A surface made largely of β-strands poses a mixed chemical problem: a binder has to cover exposed aliphatic and aromatic side chains while accommodating the backbone groups and charges between them. The site on human bone morphogenetic protein 10 is such a surface, bordered by loops and a short helical stretch, and the binder is an antibody Fv. All structures and effects here come from computation, not from experiment.

Target sequence: NAKGNYCKRTPLYIDFKEIGWDSWIIAPPGYEAYECRGVCNYPLAEHLTPTKHAIIQALVHLKNSQKASKACCVPTKLEPISILYLDKGVVTYKFKYEGMAVSECGCR

Starting Fv: VH: QVQLVQSGAEVKKPGASVKVSCKASGYTSTYSATHWVRQAPGQGLEWMGYILWINGKTNYHQNFKDRVTMTRDTSISTAYMELSRLRSDDTAVYYCARYIYRVDEVDIIVPWGQGTTVTVSS VL: DIVMSQSPSSLSASVGDRVTITCKSSQSLYKEPMKKNGLAWYQQKPGKSPKLLIYWASTRASGVPDRFSGSGSGTDFTLTISSLQPEDFATYYCQQIYSGYTFGQGTKLEIK

Co-folded model of the target and the binder:
Amino acid sequence: NAKGNYCKRTPLYIDFKEIGWDSWIIAPPGYEAYECRGVCNYPLAEHLTPTKHAIIQALVHLKNSQKASKACCVPTKLEPISILYLDKGVVTYKFKYEGMAVSECGCR
Amino acid sequence: QVQLVQSGAEVKKPGASVKVSCKASGYTSTYSATHWVRQAPGQGLEWMGYILWINGKTNYHQNFKDRVTMTRDTSISTAYMELSRLRSDDTAVYYCARYIYRVDEVDIIVPWGQGTTVTVSS
Amino acid sequence: DIVMSQSPSSLSASVGDRVTITCKSSQSLYKEPMKKNGLAWYQQKPGKSPKLLIYWASTRASGVPDRFSGSGSGTDFTLTISSLQPEDFATYYCQQIYSGYTFGQGTKLEIK
Repeated sequence: NAKGNYCKRTPLYIDFKEIGWDSWIIAPPGYEAYECRGVCNYPLAEHLTPTKHAIIQALVHLKNSQKASKACCVPTKLEPISILYLDKGVVTYKFKYEGMAVSECGCR
Repeated sequence: QVQLVQSGAEVKKPGASVKVSCKASGYTSTYSATHWVRQAPGQGLEWMGYILWINGKTNYHQNFKDRVTMTRDTSISTAYMELSRLRSDDTAVYYCARYIYRVDEVDIIVPWGQGTTVTVSS
Repeated sequence: DIVMSQSPSSLSASVGDRVTITCKSSQSLYKEPMKKNGLAWYQQKPGKSPKLLIYWASTRASGVPDRFSGSGSGTDFTLTISSLQPEDFATYYCQQIYSGYTFGQGTKLEIK
């Protein structure tokens, strides 16, 4: 059942001023980072690319929640952004600042 | 091509202030910083500080931070450096240099102005 | 403050010579996020404004001839001119771009 709070990528805009990173990031002022939200209930949908371990863990939890926790909804692919920032007072352009935005979520 | 034209030579007495201008023509980029560098007669290059074009944020070398003010006027593509409480050892040629950070080429272009001679004598 | 020391202070050479100028910094210039060294080289001819030659230790600026190359890492850096031309007689400055923009004292390259 796809309704409810299953694992999915959800919008999450980051305003660098709100988190205090505008002290060193000159541009951009913010960006769409996304987040992974939701639960990983058995059966795990194929688009969540579950590992065999995650499937087994989810099944164990279904049968007895005291034996195992659910699999986790986490980023499985990340993308970079470009920033202009200050590094020890030196203006630096970083074309691929890795790991800043979620492109895919999955159960692990 | 970006060209930087600086204001003319100045003669000042100790204790006075000087304000040097640096006007850019040609290409203008929001991803740039105007740096000021001076050179006393027969001496090497001395970095004074910069001002970011996009937001006016400044970074001054410690030796100048109490006496220098850098500003810019985006409407006329001009940066300014003002040095106060002048001393005889402030006699130098003052250069502006525009560090341009090109996104597509992933490189830096640094045009320089022609220099402005400031002479401080009693 | 990072101190930048160049050697030699001056040297004489002939057209066609291979010339090497060194620059030492008082601390490492390696910038971990960039995985590059924050070091630039400038050329200044008498009566003229400086010209950027090399940045990030080894990246040649646009329009700079292939005979100019930069190398080194950490605290020790070298500018090499592989075959000296008449227009290369000038003063050369290294500059740290690690935590500011401090110049070395300069190396004057003269015709022999």

Numbering is sequential along each chain, with no antibody scheme. Binder residues are marked VH or VL, and unmarked residues belong to the target. At the start, VH Y50 and VH N59 hydrogen-bond to the backbone of target G89, VL Y101 bonds to that of target V91, and VL K31 forms a salt bridge with target D87. Each design is built on, and compared with, the best one so far, called the baseline.

## Design 1

VH Y50→I with VL Y101→I may render the binder less potent than the baseline, according to the prediction. In the baseline, VH Y50 bonds to the backbone of target G89 and rests on V91, while VL Y101 bonds to the V91 backbone and rests on V90. Isoleucine has neither ring nor hydroxyl, a plausible cost, although the variant cannot be placed reliably enough to check.

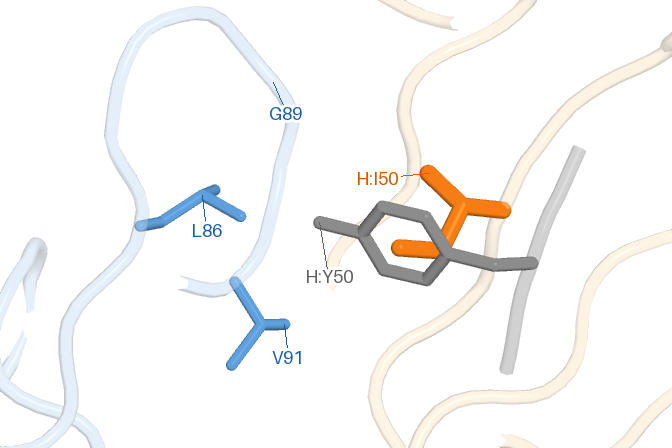
VH Y50→I beside target L86, G89 and V91, with the old side chain gray, the new one orange and the target residues blue. Only one of the repeated predictions is pictured each time, with dashes for its possible hydrogen bonds; only those that persist from model to model count as bonds in the text.

## Design 2

If VH Y31→I and VH K57→R are made, the binder is predicted to bind better. VH I31 packs against target A27, which the tyrosine only grazes. VH R57 keeps the lysine's bond to the S23 backbone and its contact with L86, and VL K31 gains packing on V90. A compact aliphatic group may suit the small A27, but neither mutation is tested alone. Both enter the baseline.

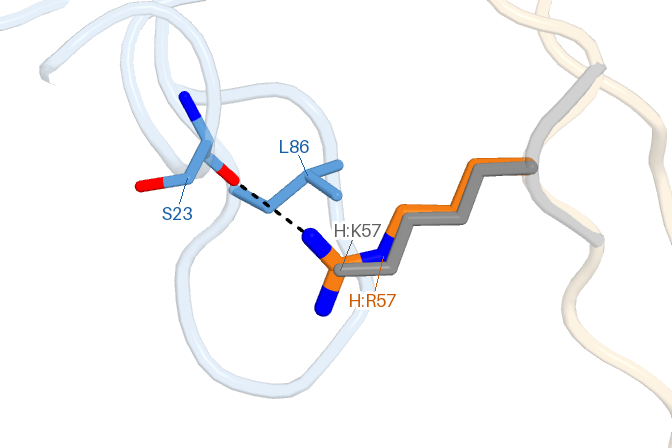
VH K57→R near target S23 and L86, with the old binder laid onto the new pose.

## Design 3

VH Y101→F, VH E105→D and VH D107→I versus the baseline: the predicted advantage probably goes to the baseline. VH F101 still lies against target V91, but VH D105 lacks the glutamate's main-chain bond to Y93. VH 107 makes no lasting contact in either form. New packing on V91, T92 and Y93 apparently fails to offset the losses, which include VH I31's contact with A27 and VL K31's bond to the D87 backbone.

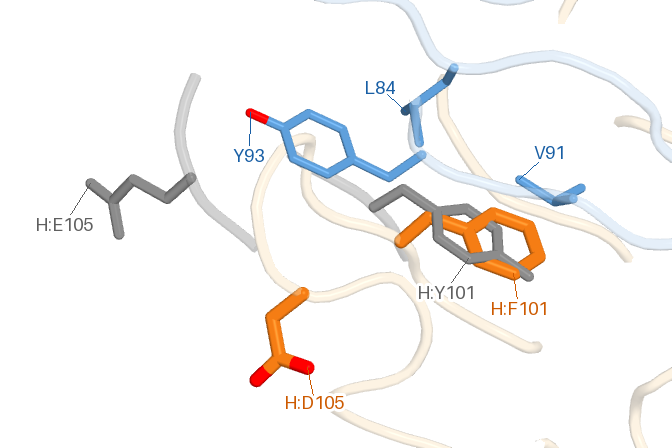
VH Y101→F and VH E105→D with target L84, V91 and Y93.

## Design 4

With VH V106→D, VL P33→M and VL M34→I, computed affinity is about maintained. VL M33 keeps target Y85, trades T92 for Y97 and bonds through its backbone to K94. Meanwhile VH D106 gives up the valine's packing on Y93 and F95, and VL I34 holds T92 but loses Y93. Gains and losses seem to cancel, and the baseline stays.

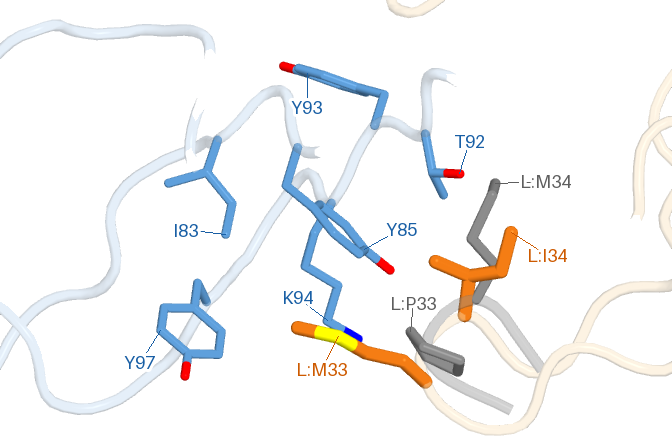
VL P33→M and VL M34→I among target I83, Y85, T92, Y93, K94 and Y97, with the old binder superposed on the new pose.

## Design 5

The call for VH V103→Y with VL I97→L: predicted binding is flat. Where the valine only brushes the target, VH Y103 packs against A27 and P28 and bonds to the S82 backbone. VL 97 stays in marginal contact with V90. The added contacts do not explain the tie, and neither mutation is kept.

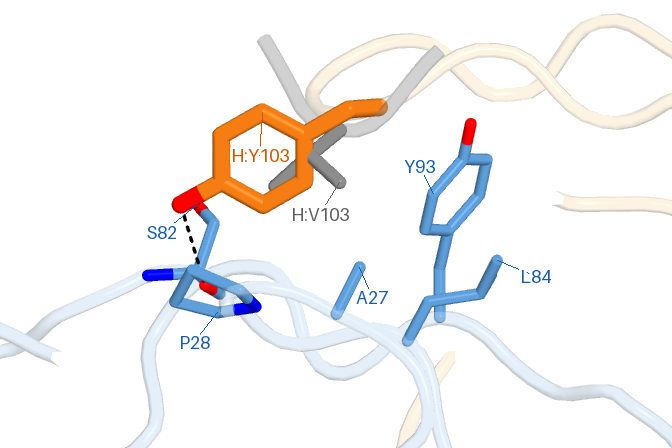
VH V103→Y with target A27, P28, S82, L84 and Y93.

## Design 6

VH I31→L with VL Y101→W is expected to render the binder far less potent than the baseline. No dependable bound arrangement emerges. At stake are VH I31's packing on target A27 and VL Y101's hold on V90 and the V91 backbone. Tryptophan is bulkier than tyrosine and lacks its hydroxyl, which suggests a poor fit, though the two mutations are not separated here.

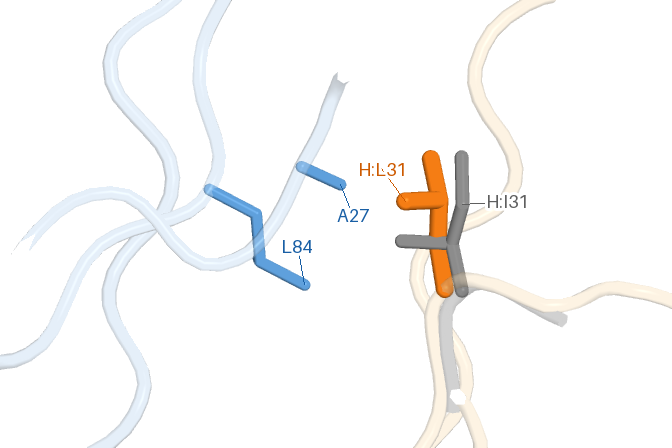
VH I31→L near target A27 and L84, with the old binder laid onto the new pose.

## Design 7

If VH V103→R and VL K31→R are made, the binder is predicted to bind worse. VL R31 keeps the salt bridge to target D87 and bonds to T92, but loses the lysine's bond to the D87 backbone and its V90 contact. VH R103 adds a main-chain bond to Y93 and packing on F95, while VH V106 leaves Y93 and VH I31 moves from A27 to L84. These exchanges point to no single cause.

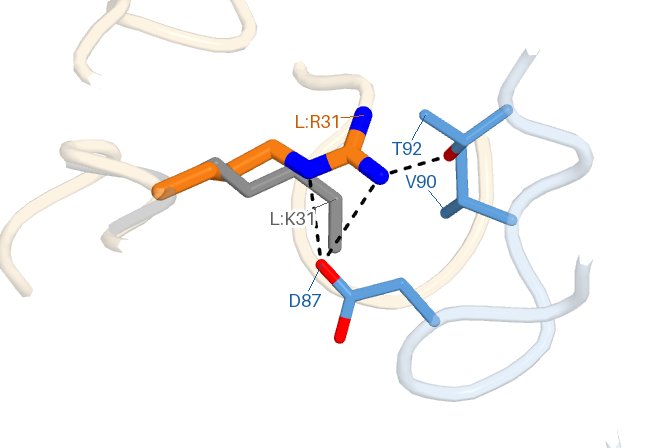
VL K31→R with target D87, V90 and T92, the old binder superposed on the new pose.

## Design 8

VH Y101→V and VL S99→W versus the baseline: a large predicted advantage to the baseline. There, VH Y101 covers target V91 and VL S99 sits against K88. Valine may be too short for the first role and tryptophan too bulky for the second, but the variant's placement is too uncertain to show either.

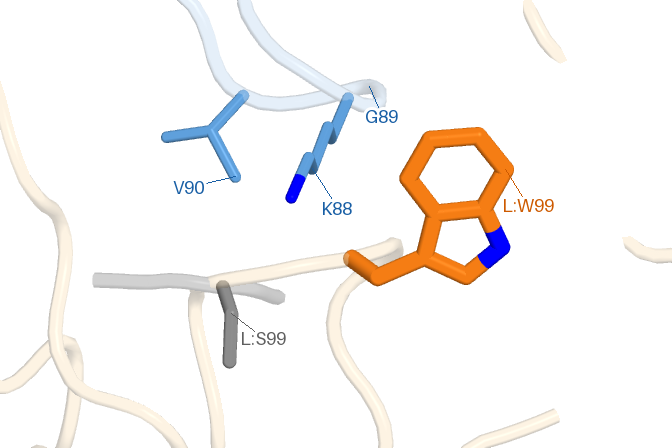
VL S99→W beside target K88, G89 and V90.

## Design 9

With VH I54→W, VL W56→N and VL I97→Y, modelled affinity decreases. The original residues only skim target I26, V91 and V90, respectively, and the variant has no trustworthy pose, so contacts leave the drop unexplained. Such large changes in size might disturb the antibody's own loop packing.

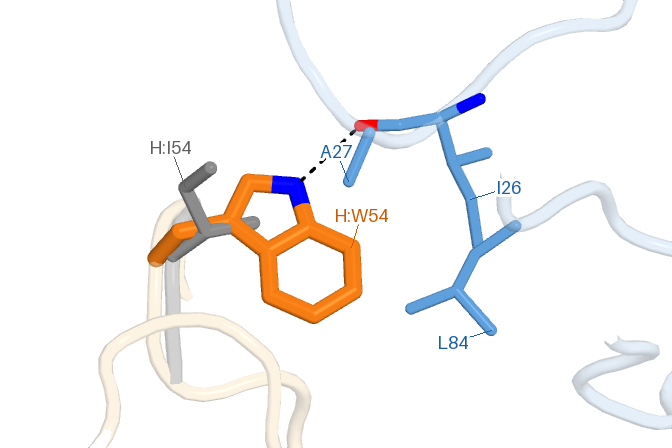
VH I54→W near target I26, A27 and L84, with the old binder laid onto the new pose.

## Design 10

The call for VH R57→T, VL K31→R and VL Y98→E: predicted binding is flat. The shorter VH T57 loses the bond to target S23 and most contact with L86, and VL E98 gives up the tyrosine's packing on K88. VL R31 retains the D87 salt bridge and bonds to T92. Fresh packing on Y93 by VH Y101, VH I108 and VL W56 may compensate. The baseline is unchanged.

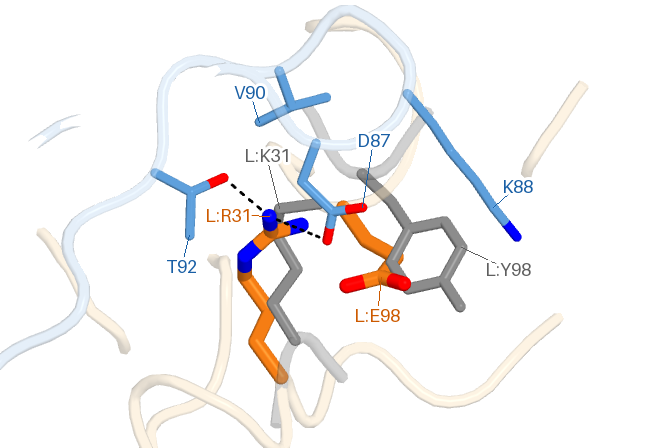
VL K31→R and VL Y98→E with target D87, K88, V90 and T92.

## Design 11

VH Y50→N, VH V106→F and VL S99→K may render the binder less potent than the baseline, as modelled. VH F106 keeps target Y93 and F95 and adds S82, and VL K99 still touches K88, though it brings like charges together. VH N50 loses touch with the target, forfeiting the bond to the G89 backbone. Read alongside design 1, this suggests that the tyrosine's reach matters.

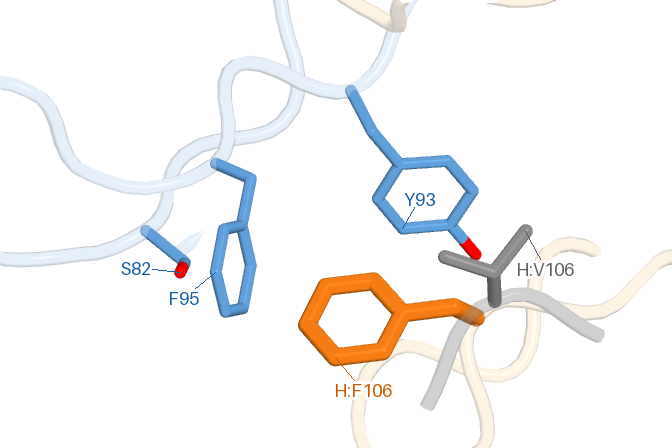
VH V106→F with target S82, Y93 and F95.

## Design 12

If VL K31→H and VL I97→M are made, the binder is expected to bind worse. The variant cannot be positioned with confidence. In the baseline, VL I97 hardly meets target V90, whereas VL K31 engages both the charge and the backbone of D87. Histidine, shorter and mostly neutral, is probably a poorer partner for that carboxylate.

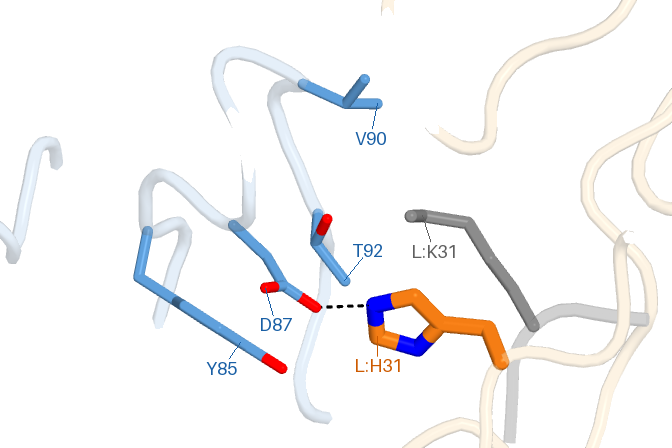
VL K31→H with target Y85, D87, V90 and T92.

## Design 13

VH E105→S and VH V106→P versus the baseline: predicted advantage to the variant. VH S105 loses the main-chain bond to target Y93, and VH P106 packs on Y93 without the valine's F95 contact. The thinner contacts do not account for the gain. Proline restricts the backbone and might hold CDR-H3 in a suitable shape, but its effect is not isolated. Both mutations are carried forward.

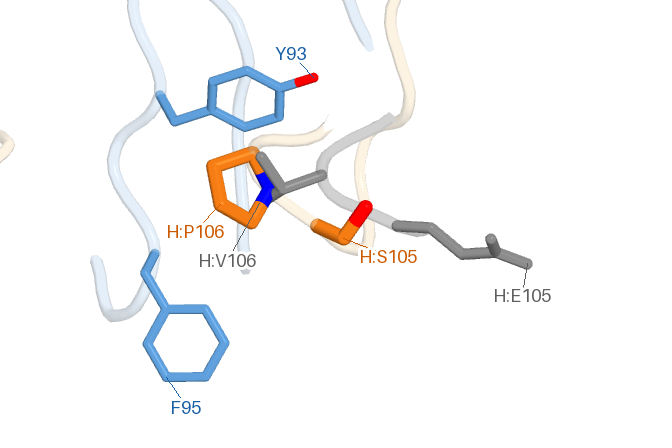
VH V106→P and VH E105→S beside target Y93 and F95.

## Design 14

With VH I31→L, VH L52→I and VL P33→M, computed affinity increases. The proline packs only on target Y85, while VL M33 reaches W24, Y85 and Y97 and bonds through its backbone to K94. A flexible thioether plausibly suits this aromatic cluster, although the same mutation is part of a tie in design 4. VH I52 keeps I26 and adds V91, VH L31 loosens on A27, and VH R57 loses its S23 bond. All three mutations join the baseline. The presence of VH L31 here makes VL W101 the likelier liability in design 6.

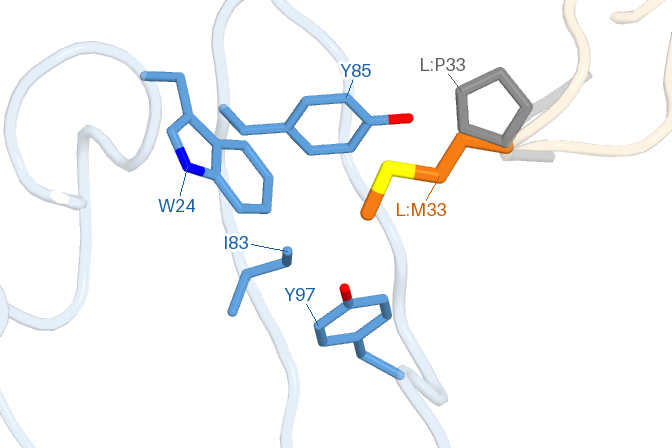
VL P33→M among target W24, I83, Y85 and Y97, with the old binder superposed on the new pose.

## Design 15

The call for VH Y101→F with VL K31→V: predicted binding is sharply down. The baseline has VH Y101 against target L84, V91 and Y93, and VL K31 paired with D87. Valine cannot form that salt bridge, and phenylalanine keeps the ring but drops the hydroxyl. Either loss may contribute, and the variant yields no reliable pose to distinguish them.

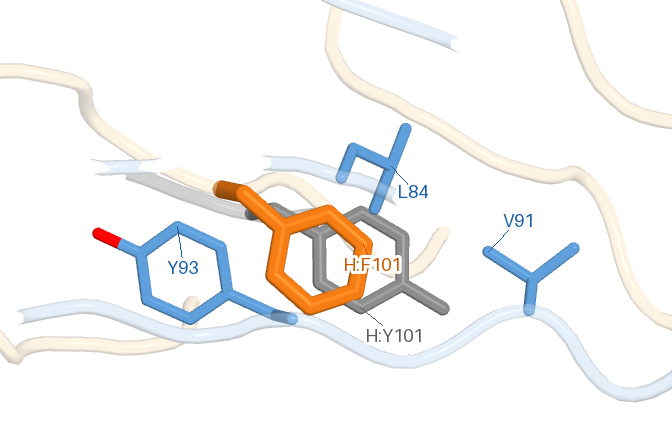
VH Y101→F with target L84, V91 and Y93.

## Design 16

VL M33→L with VL S99→I is predicted to render the binder slightly less potent than the baseline. VL L33 keeps target Y85 and the main-chain bond to K94 but no longer reaches W24 or Y97, suggesting that methionine's longer, unbranched chain is useful. VL I99 still meets K88, while VH Y50 loses its packing on G89.

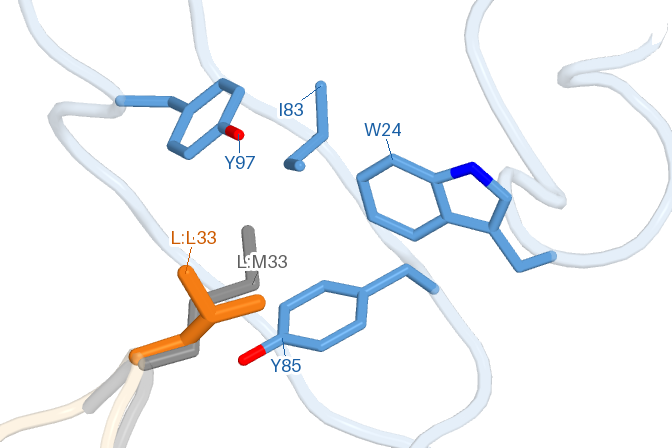
VL M33→L with target W24, I83, Y85 and Y97.

## Design 17

If VH V103→R and VH P106→D are made, the binder is expected to bind about equally well. VH R103 turns a glancing contact into a main-chain bond to target Y93, just as VH R102 loses its own. VH D106 replaces the proline's packing on F95 with a bond to that residue's backbone. These look like even trades, and the baseline stands.

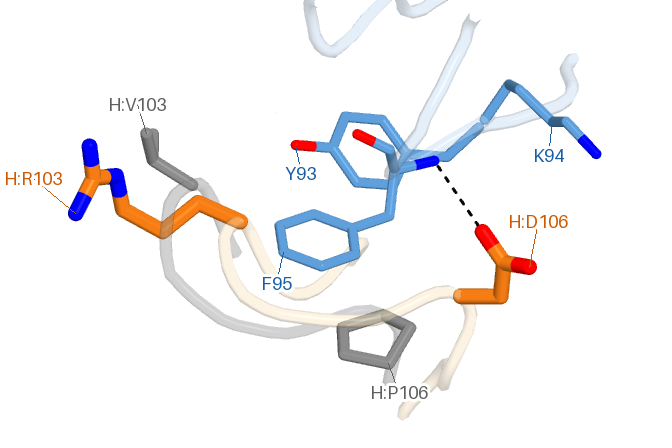
VH V103→R and VH P106→D with target Y93, K94 and F95.

## Design 18

VL M34→E and VL S99→A versus the baseline: a predicted tie. The methionine packs on target T92 and K94; VL E34 keeps T92, forms a salt bridge with K94 and bonds to Y85. VL A99 touches K88 as the serine does. The cost of stripping water from a carboxylate may cancel the new polar bonds. Neither mutation is kept.

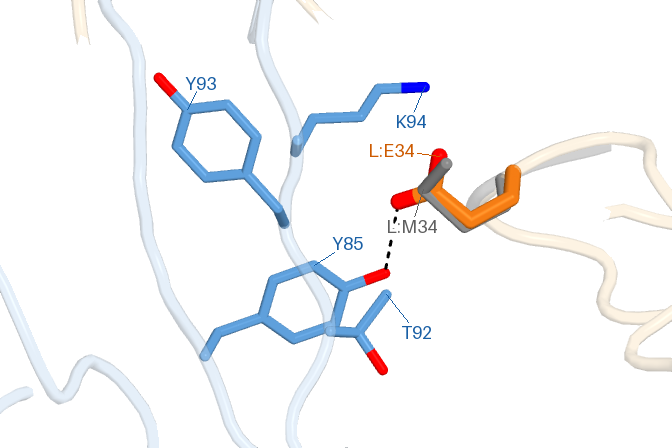
VL M34→E with target Y85, T92, Y93 and K94.

## What the predictions favor

The best overall is design 14, predicted to bind far better than the start, with moderate confidence in its modelled interface. Relative to the start it carries VH Y31→L, VH L52→I, VH K57→R, VH E105→S, VH V106→P and VL P33→M.

Final Fv: VH: QVQLVQSGAEVKKPGASVKVSCKASGYTSTLSATHWVRQAPGQGLEWMGYIIWINGRTNYHQNFKDRVTMTRDTSISTAYMELSRLRSDDTAVYYCARYIYRVDSPDIIVPWGQGTTVTVSS VL: DIVMSQSPSSLSASVGDRVTITCKSSQSLYKEMMKKNGLAWYQQKPGKSPKLLIYWASTRASGVPDRFSGSGSGTDFTLTISSLQPEDFATYYCQQIYSGYTFGQGTKLEIK

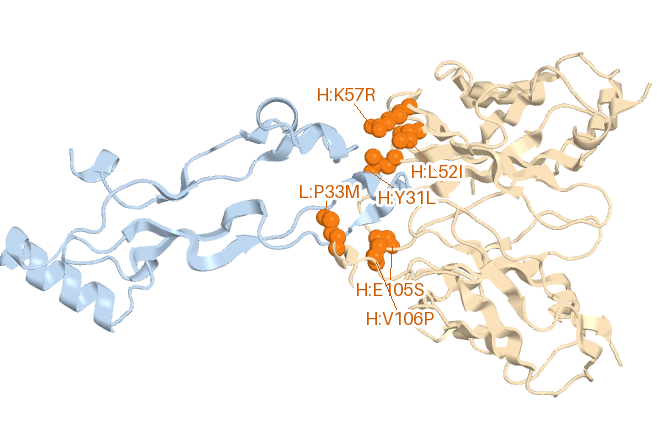
The whole final complex, with the target pale blue, the binder pale orange and the side chains that differ from the start as orange spheres.

Every design combines mutations, so preferences at single positions are inferences. The predictions favor a core of tyrosines around target V91. VH Y50 and VL Y101 combine packing with hydrogen bonds to the backbone of G89 and V91, respectively, while VH Y101 covers L84, V91 and Y93. Beside this core, target D87 favors a long, positively charged side chain at VL 31: lysine serves, and arginine keeps the salt bridge with no evident gain.

Farther out, the predictions favor methionine at VL 33 against target W24, Y85 and Y97, an aliphatic residue at VH 52 over I26, and the pairing of VH S105 with VH P106 near Y93 and F95. VH 57, VH 103 and VL 34 appear more permissive, and extra contacts there do not ensure stronger predicted binding. The changes to avoid are replacing any of the core tyrosines, even with another aromatic residue, removing the charge opposite D87, and possibly crowding K88 with a large side chain at VL 99.